The target is a phosphoglycerate mutase family protein from Bacillaceae.

Target sequence: MEITLIRHGKSAWQEKKRWINSAQFSQWIAAYDAAGICQDHLPPSETLKKARKASVFITSALPRAVQSAEHLSPLCAVEKNELFREAELPVPFSSIRFLRLPVSLWLALARICWFCGYSPGVESYSQAVVRAERASQLLVEYAKLHETVVVVGHSWFHKLVGRQLIKKGWKCCTSKSTSYWHACTYIAE

Starting binder sequence: MSVDEFMDKVVKVAEKVIKFLRGYLSDVKSGKVKFKSHHDREEMINILEDIIMILQMVAHFEI

Structure prediction before any mutation:
């Protein structure tokens, strides 16, 4: 039985290198979530092979995942499923109006705060772990019925799902990476 | 200073911290670092991987 978690392709959303405040960071998150992928950044052949072997093919409902699934040209029907959406990000320090940072530092701070339990208006780390447990159980059920399962989704959520699969006795048989299009494969008897 | 100059310095620091943390993570996975329980070792692995992933996002801006 195989479960392969594929990270979406390169985002079409381009960073402008400037100092931004928390409101602008919030707008950046919304724009990123609405964006698709770069059409000229193609998946590697190994990722295409994994996608074409799938008997069950799932994608996150976020546009960048849906467009990535289209580029992989799966041979079976594609199931769009909200369960596989990315781990959300809070907007930290919104009361500090003079704070300006590059986007990458906002993203790091937001993720650190999120791991520390700060999640106003978004799914918490603890809730994301519960969702990853549910997602991992669904994937195991599909793999028992259909042997080969592929998911197109997101690096943070896939990390949580992968941890749940390992707890269930699955073994990761690929190198770990956060690169666009990277395919992590888990195997069980 | 410019955003570019500031981020050049931040990326250099992030790369050095990543290198150190990867070395420590390797020592944890190989058993050179001892833990009271399998749970404590797994928790340390997860924390280190999460910190490294945050730092990679800063250094390479891939989200």
């Amino acid at each position: 039985m195989e479960i392969t978690l594929i990270r979406h392709g390169k985002s079409a959303w381009q960073e402008k290198k400037r100092w931004i405040n928390s409101a602008q960071f919030s707008q950046w998150i919304a724009a990123y979530d609405a964006a698709g992928i770069c059409q000229d950044h193609l998946p590697p052949s190994e990722t295409l092979k994994k996608a074409r072997k799938a008997s069950v093919f799932i994608t996150s409902a976020l546009p960048r995942a849906v467009q990535s699934a289209e580029h992989l040209s799966p041979l079976c029907a594609v199931e769009k499923n909200e369960l596989f959406r990315e781990a959300e990000l809070p907007v930290p320090f919104s009361s500090i109006r003079f704070l300006r940072l590059p986007v990458s530092l906002w993203l790091a701070l937001a993720r650190i705060c999120w791991f520390c339990g700060y999640s106003p208006g978004v799914e918490s780390y603890s809730q994301a772990v519960v969702r990853a447990e549910r997602a991992s159980q669904l994937l195991v059920e599909y793999a028992k019925l259909h042997e080969t399962v592929v998911v197109v989704g997101h690096s943070w959520f896939h990390k949580l799902v992968g941890r749940q699969l390992i707890k269930k006795g699955w073994k990761c048989c690929t190198s770990k990476s956060t690169s666009y299009w990277h395919a992590c494969t888990y195997i069980a008897e | 200073m410019s955003v570019d100059e500031f981020m050049d310095k931040v990326v250099k620091v992030a790369e050095k911290v990543i290198k150190f943390l990867r070395g420590y993570l390797s020592d944890v996975k190989s058993g050179k670092v001892k833990f009271k329980s399998h749970h404590d070792r797994e928790e340390m692995i997860n924390i280190l991987e999460d910190i490294i992933m945050i730092l990679q996002m800063v250094a390479h801006f891939e989200i």

All structures and binding effects described here are model predictions, and experiments might show something different.

## Design 1

Phe6Trp/Ile54Leu/Phe61Leu makes the starting sequence a far poorer predicted binder, and it remains the parent. In the binder's C-terminal loop, Phe61 lies against target Glu15, Trp28, Val103, Ser104 and Leu107, of which leucine keeps only Glu15 and Ser104. On helix 2, Leu54 gains target Ile112 but loses Ala108 and Phe115, while Trp6 on helix 1 keeps its predecessor's partners. Reduced hydrophobic contact at 54 and 61 is a plausible cause, although the substitutions cannot be separated.

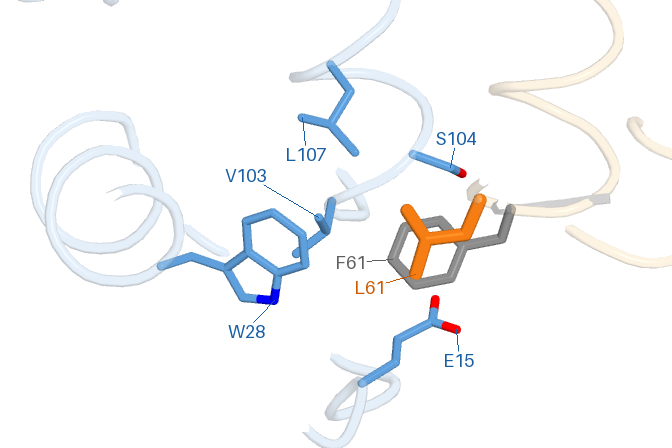
Phe61Leu with target Glu15, Trp28, Val103, Ser104 and Leu107, showing the old side chain in gray, the new one in orange and target residues in blue. Here and below, any dashes link polar atoms that lie close in one sampled model; the text goes by what most predictions agree on, which may be fewer bonds.

## Design 2

Phe6Ile/Met53Tyr ranks far worse than the parent sequence and is discarded. Binder Phe6 rests on target Trp19, Pro102 and Leu105, whereas isoleucine makes no lasting contact, and nearby binder Val3 loses most of its partners too. On helix 2, Tyr53 retains the methionine's contacts and adds a hydrogen bond to target Ser155. The penalty therefore seems more likely to come from a loosened helix 1.

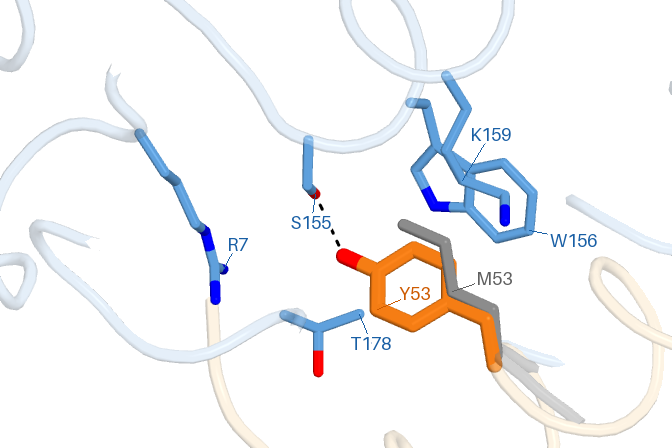
Met53Tyr with target Ser155, Trp156, Lys159 and Thr178.

## Design 3

Val3Leu/Met53Gln ranks about level with the parent sequence, which is retained. Binder Leu3 meets the same target residues as valine: Lys17, Arg18, Trp19 and Pro102. Gln53 still lies against target Trp156 and Thr178 but now hydrogen-bonds to Ser155 and Lys159. This partly polar site appears to accommodate either a flexible hydrophobic side chain or an amide.

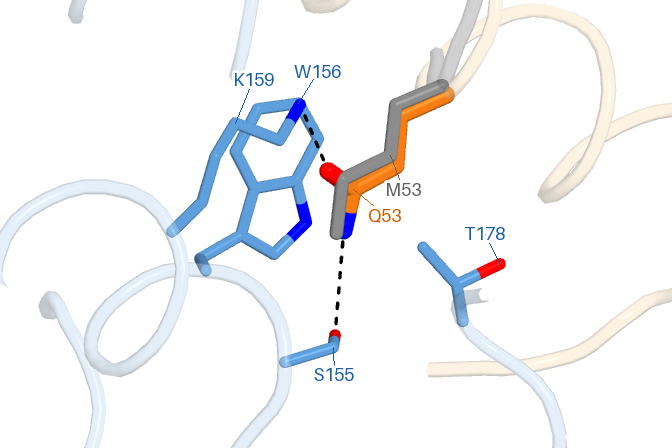
Met53Gln with target Ser155, Trp156, Lys159 and Thr178.

## Design 4

Asn46His/Gln56Glu/Glu62Leu is favored by the calculation and becomes the parent sequence. On binder helix 2, His46 keeps the backbone hydrogen bond to target Arg163 but not asparagine's additional one, and residue 56 only grazes Thr178 before and after. In the loop, Leu62 gives up the glutamate's salt bridge and backbone bond to target Arg7. Elsewhere, binder Asp4 gains a salt bridge to target Lys17, and binder Met57 shifts from Leu107 and Ala108 to Trp156. These mixed changes do not clearly explain the gain.

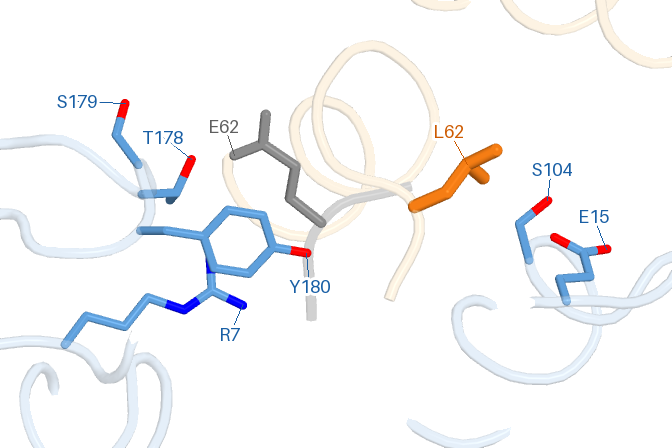
Glu62Leu with target Arg7, Thr178, Ser179 and Tyr180.

## Design 5

The calculation disfavors Asp4Ser/Val10Ile/Glu56Thr, and it is not carried forward. Serine at binder position 4, on helix 1, cannot replace the aspartate's salt bridge to target Lys17. Residues 10 and 56 stay in marginal contact with target Leu105 and Thr178, respectively, so the lost charge pair is the most evident explanation.

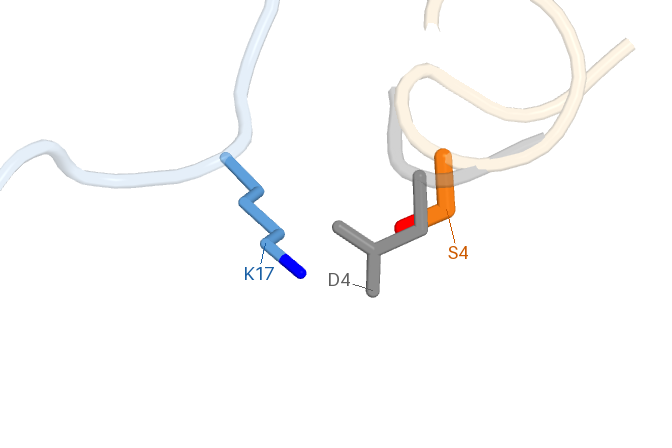
Asp4Ser with target Lys17.

## Design 6

Phe20Tyr/Glu43Arg ranks better and is adopted as the parent sequence. Neither position, on binder helices 1 and 2 respectively, contacts the target consistently before or after. Binder Met1 does gain a backbone hydrogen bond to target Trp19, and binder Phe61 picks up Gln14 and Lys16. Any benefit is presumably indirect, perhaps through the way the helices sit together.

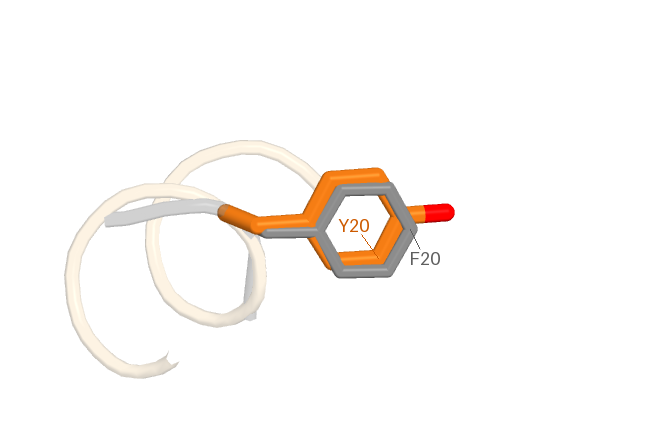
Phe20Tyr, with no target residue close enough to be drawn.

## Design 7

Asp50Phe/Met57Trp is computed to be strongly unfavorable and is rejected. On binder helix 2, Asp50 forms salt bridges with target Lys159 and Arg163 while touching Phe115 and Trp156. Phenylalanine adds contact with Arg111 and Trp114 but forfeits those bridges, and binder Glu49 also loses its bridge to Arg163. Trp57 touches target Trp156, as methionine did. Extra aromatic surface apparently cannot replace charge complementarity, though the bulk of Trp57 may also contribute.

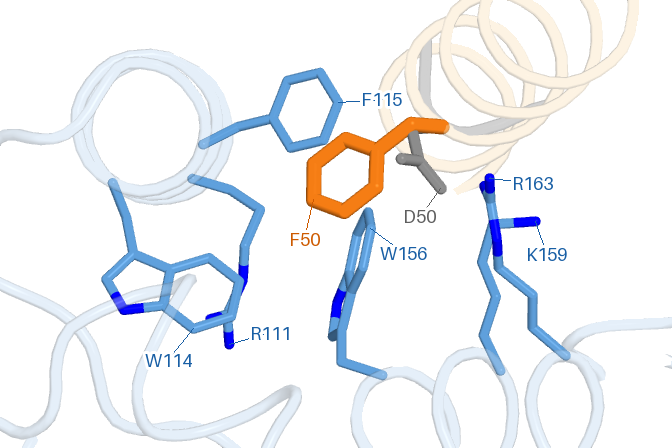
Asp50Phe with target Arg111, Trp114, Phe115, Trp156, Lys159 and Arg163.

## Design 8

With Phe6Leu/Asp50Glu, the design ranks far worse, so the parent sequence stands. The binder cannot be placed reliably on the target, leaving the new contacts unknown. Although chemically conservative, the substitutions remove the ring that meets target Trp19, Pro102 and Leu105 and lengthen the acid that pairs with Lys159 and Arg163. Disturbing both helices' contacts at once may be too much.

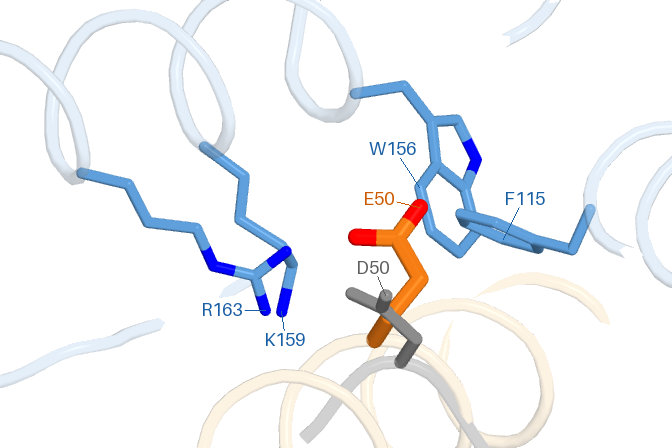
Asp50Glu laid onto the earlier design's pose, with target Phe115, Trp156, Lys159 and Arg163.

## Design 9

Asp4Leu/Val58Ile is a poorer predicted binder and is set aside. On helix 2, Ile58 lies against target Leu105 and Ala108, where valine only brushed Ser104 and Ala108, and binder Glu56 gains a hydrogen bond to Thr178. Leu4, however, cannot form the salt bridge with target Lys17. Together with design 5, this suggests that the acid at position 4 is worth more than these gains.

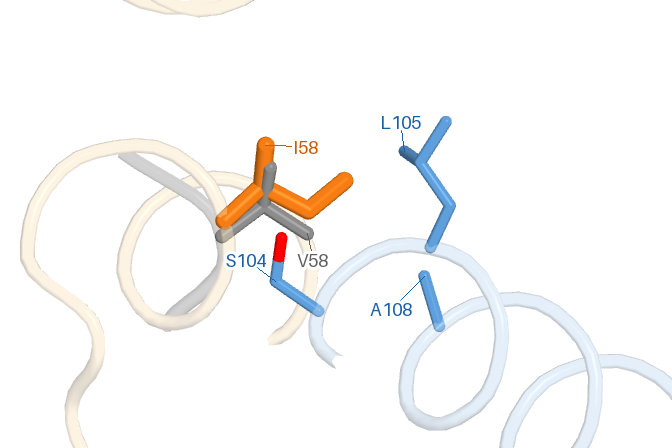
Val58Ile with target Ser104, Leu105 and Ala108.

## Design 10

Met1Phe/Val3Glu ranks worse, leaving the parent sequence in place. At the binder's N terminus, Phe1 loses the backbone hydrogen bond to target Trp19. Glu3 keeps only Trp19 among the valine's partners and forms no salt bridge with target Lys17 or Arg18. Binder Asp4 and Phe6 lose contacts as well. Position 3 thus seems to need nonpolar contact despite its basic neighbors on the target.

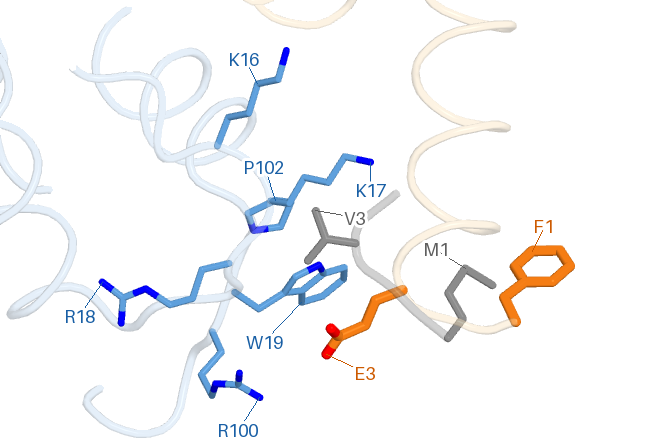
Val3Glu and Met1Phe with target Lys17, Arg18, Trp19 and Pro102.

## Design 11

Phe6Asn/Asp50Gly is heavily disfavored and is dropped. As in design 8, which altered the same binder positions, no trustworthy bound arrangement emerges. Asparagine is small and polar for the hydrophobic surface around target Trp19, while glycine offers no charge to Lys159 or Arg163 and tends to destabilize helices. Either could contribute.

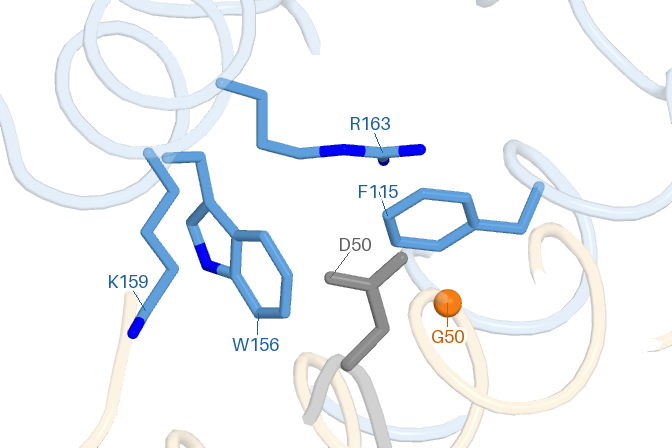
Asp50Gly with target Phe115, Trp156, Lys159 and Arg163.

## Design 12

Asp50Gly/Phe61Tyr/Leu62Lys yields a much poorer predicted binder, and the parent sequence is kept. Gly50 loses the salt bridges and merely skims target Trp156 and Lys159. Tyr61 preserves a backbone hydrogen bond to target Tyr180 but loses the ring's contacts with Gln14, Lys16 and Val103. Lys62 keeps the backbone bond to target Arg7, which leucine makes in the current parent, but no longer rests on Tyr180. The penalty may be shared between helix 2 and the loop.

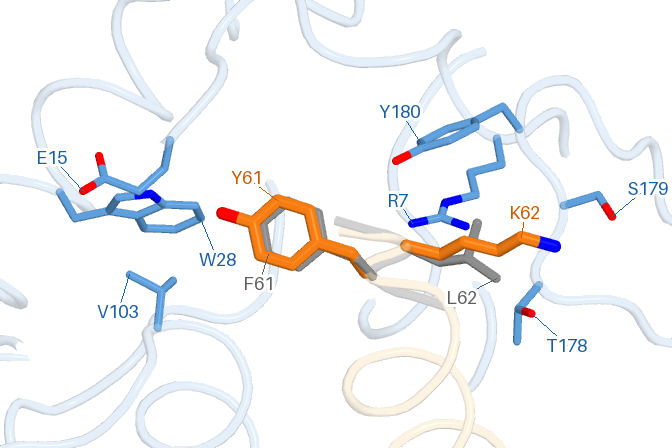
Phe61Tyr and Leu62Lys with target Arg7, Val103, Thr178 and Tyr180.

## Design 13

Glu49Asp/Ile54Met ranks far below the parent sequence and is not retained. On binder helix 2, the shorter Asp49 keeps a salt bridge to target Lys176 but loses the one to Arg163, along with a backbone hydrogen bond to Lys159. Met54 gains target Ile112 while losing Arg111 and Phe115. Leucine at this position also lost Phe115, suggesting that the site suits isoleucine's branched shape in particular.

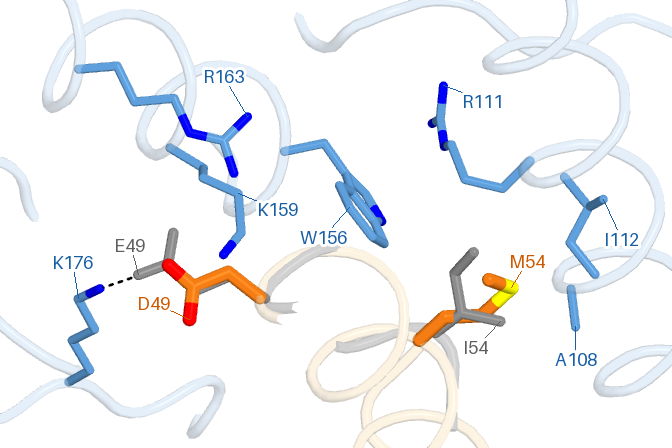
Ile54Met and Glu49Asp with target Arg111, Ile112, Trp156, Lys159, Arg163 and Lys176.

## Design 14

Lys9Pro/Leu62Gln is computed to be favorable and becomes the parent sequence. Binder residue 9 has no persistent target contact in either form. Gln62 keeps the backbone bond to target Arg7 and the contact with Tyr180, but leaves Thr178. Binder Met7 gains target Leu105 as Phe6 loses it, and Met57 returns from Trp156 to Leu107 and Ala108. Proline often bends a helix and might reposition helix 1, but the contacts do not establish why the design improves.

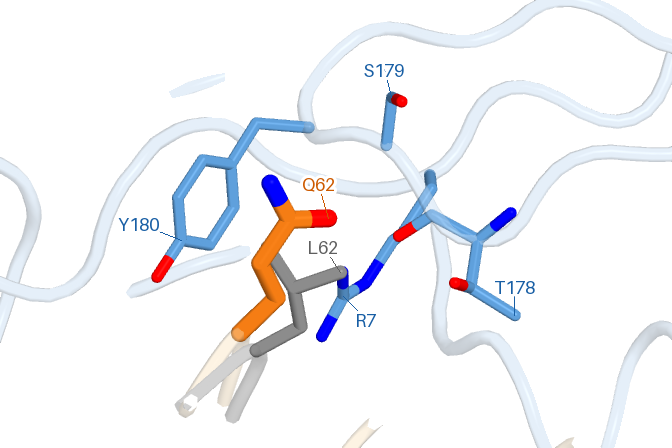
Leu62Gln with target Arg7, Thr178, Ser179 and Tyr180.

## Design 15

Met1Val/Met57Leu leaves predicted binding essentially unchanged, and the parent sequence stays. Binder Val1 maintains the hydrogen bond to target Trp19, which uses the backbone and need not require methionine. Leu57 keeps target Leu107 but loses Ala108, while neighboring binder Val58 gains Leu105. The hydrophobic contacts seem to be redistributed at little cost.

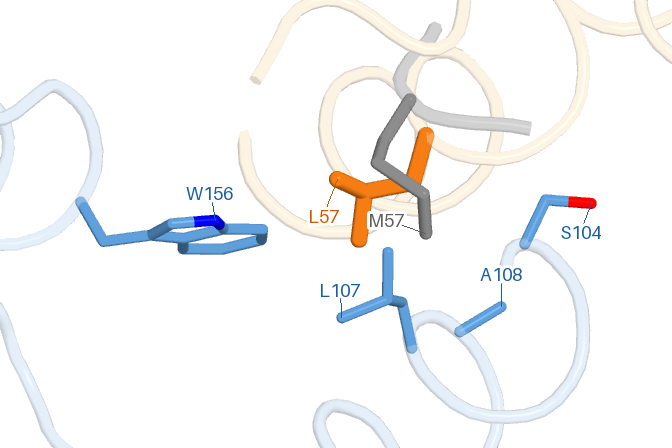
Met57Leu with target Ser104, Leu107, Ala108 and Trp156.

## Design 16

The calculation strongly disfavors Glu49Tyr/Gln62Ser/Ile63Ser, which is discarded. Binder Tyr49 lies against target Lys176 instead of forming a salt bridge with Arg163. Ser62 loses Tyr180 and retains only a faint contact with Arg7. At the C terminus, Ser63 still makes backbone hydrogen bonds, to target Arg7 and Tyr32, but lacks the isoleucine's nonpolar contact with Trp28 and Tyr32. Both the lost charge and the lost hydrophobic cover plausibly matter.

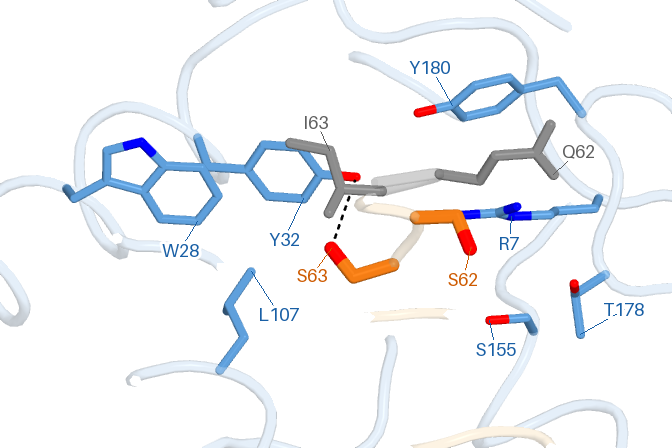
Ile63Ser and Gln62Ser with target Arg7, Trp28, Tyr32 and Tyr180.

## Design 17

Asp50Glu/Glu56Asp ranks worse and does not replace the parent sequence. Binder Glu50 keeps target Phe115 and the salt bridge to Arg163 but loses the bridge to Lys159, while Asp56 gains a hydrogen bond to Thr178. The shorter aspartate at 50 appears better placed to engage both basic residues, so charge alone may not suffice.

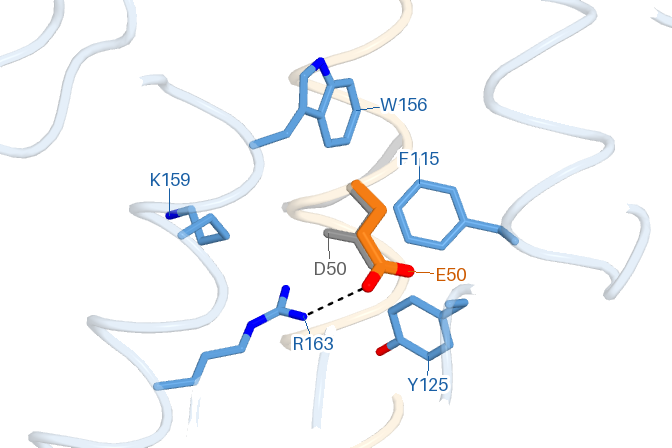
Asp50Glu with target Phe115, Lys159 and Arg163.

## The final design and the target's preferences

Design 14 is the best overall, ranking far better than the start with a confidently predicted interface. It carries Lys9Pro/Phe20Tyr/Glu43Arg/Asn46His/Gln56Glu/Glu62Gln.

Final sequence: MSVDEFMDPVVKVAEKVIKYLRGYLSDVKSGKVKFKSHHDRERMIHILEDIIMILEMVAHFQI

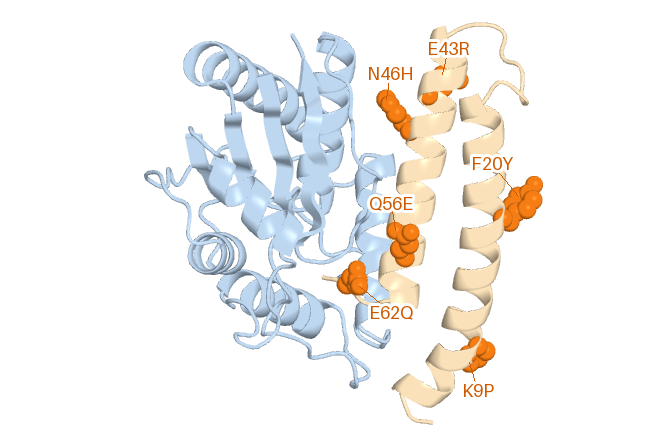
The final complex, with the target in pale blue, the binder in pale orange and side chains that differ from the start as orange spheres.

Because every design combines substitutions, preferences at individual positions are inferences. The gains accompany changes outside or at the edge of the interface, while its central residues stay the same.

On binder helix 1, the predictions favor an aliphatic residue at 3 and phenylalanine at 6 against target Trp19 and Pro102, with aspartate at 4 facing Lys17. On helix 2, they favor Glu49 and Asp50 opposite the basic patch of target Lys159 and Arg163, and Ile54 among Ala108, Arg111, Phe115 and Trp156. In the C-terminal loop, they favor Phe61 beside target Val103 and Ile63 against Trp28 and Tyr32. There is more latitude at binder position 53 (methionine or glutamine), 57 (methionine or leucine) and 62, where leucine and glutamine both appear in improved designs.

The calculations argue against neutralizing the binder's acids at 4, 49 and 50, placing a charge at 3, or making 6 or 63 small and polar. Even conservative substitutions at 6, 49, 50, 54 and 61 occur only in poorer predicted binders, so this target appears to select for side-chain length and shape as well as charge and hydrophobicity.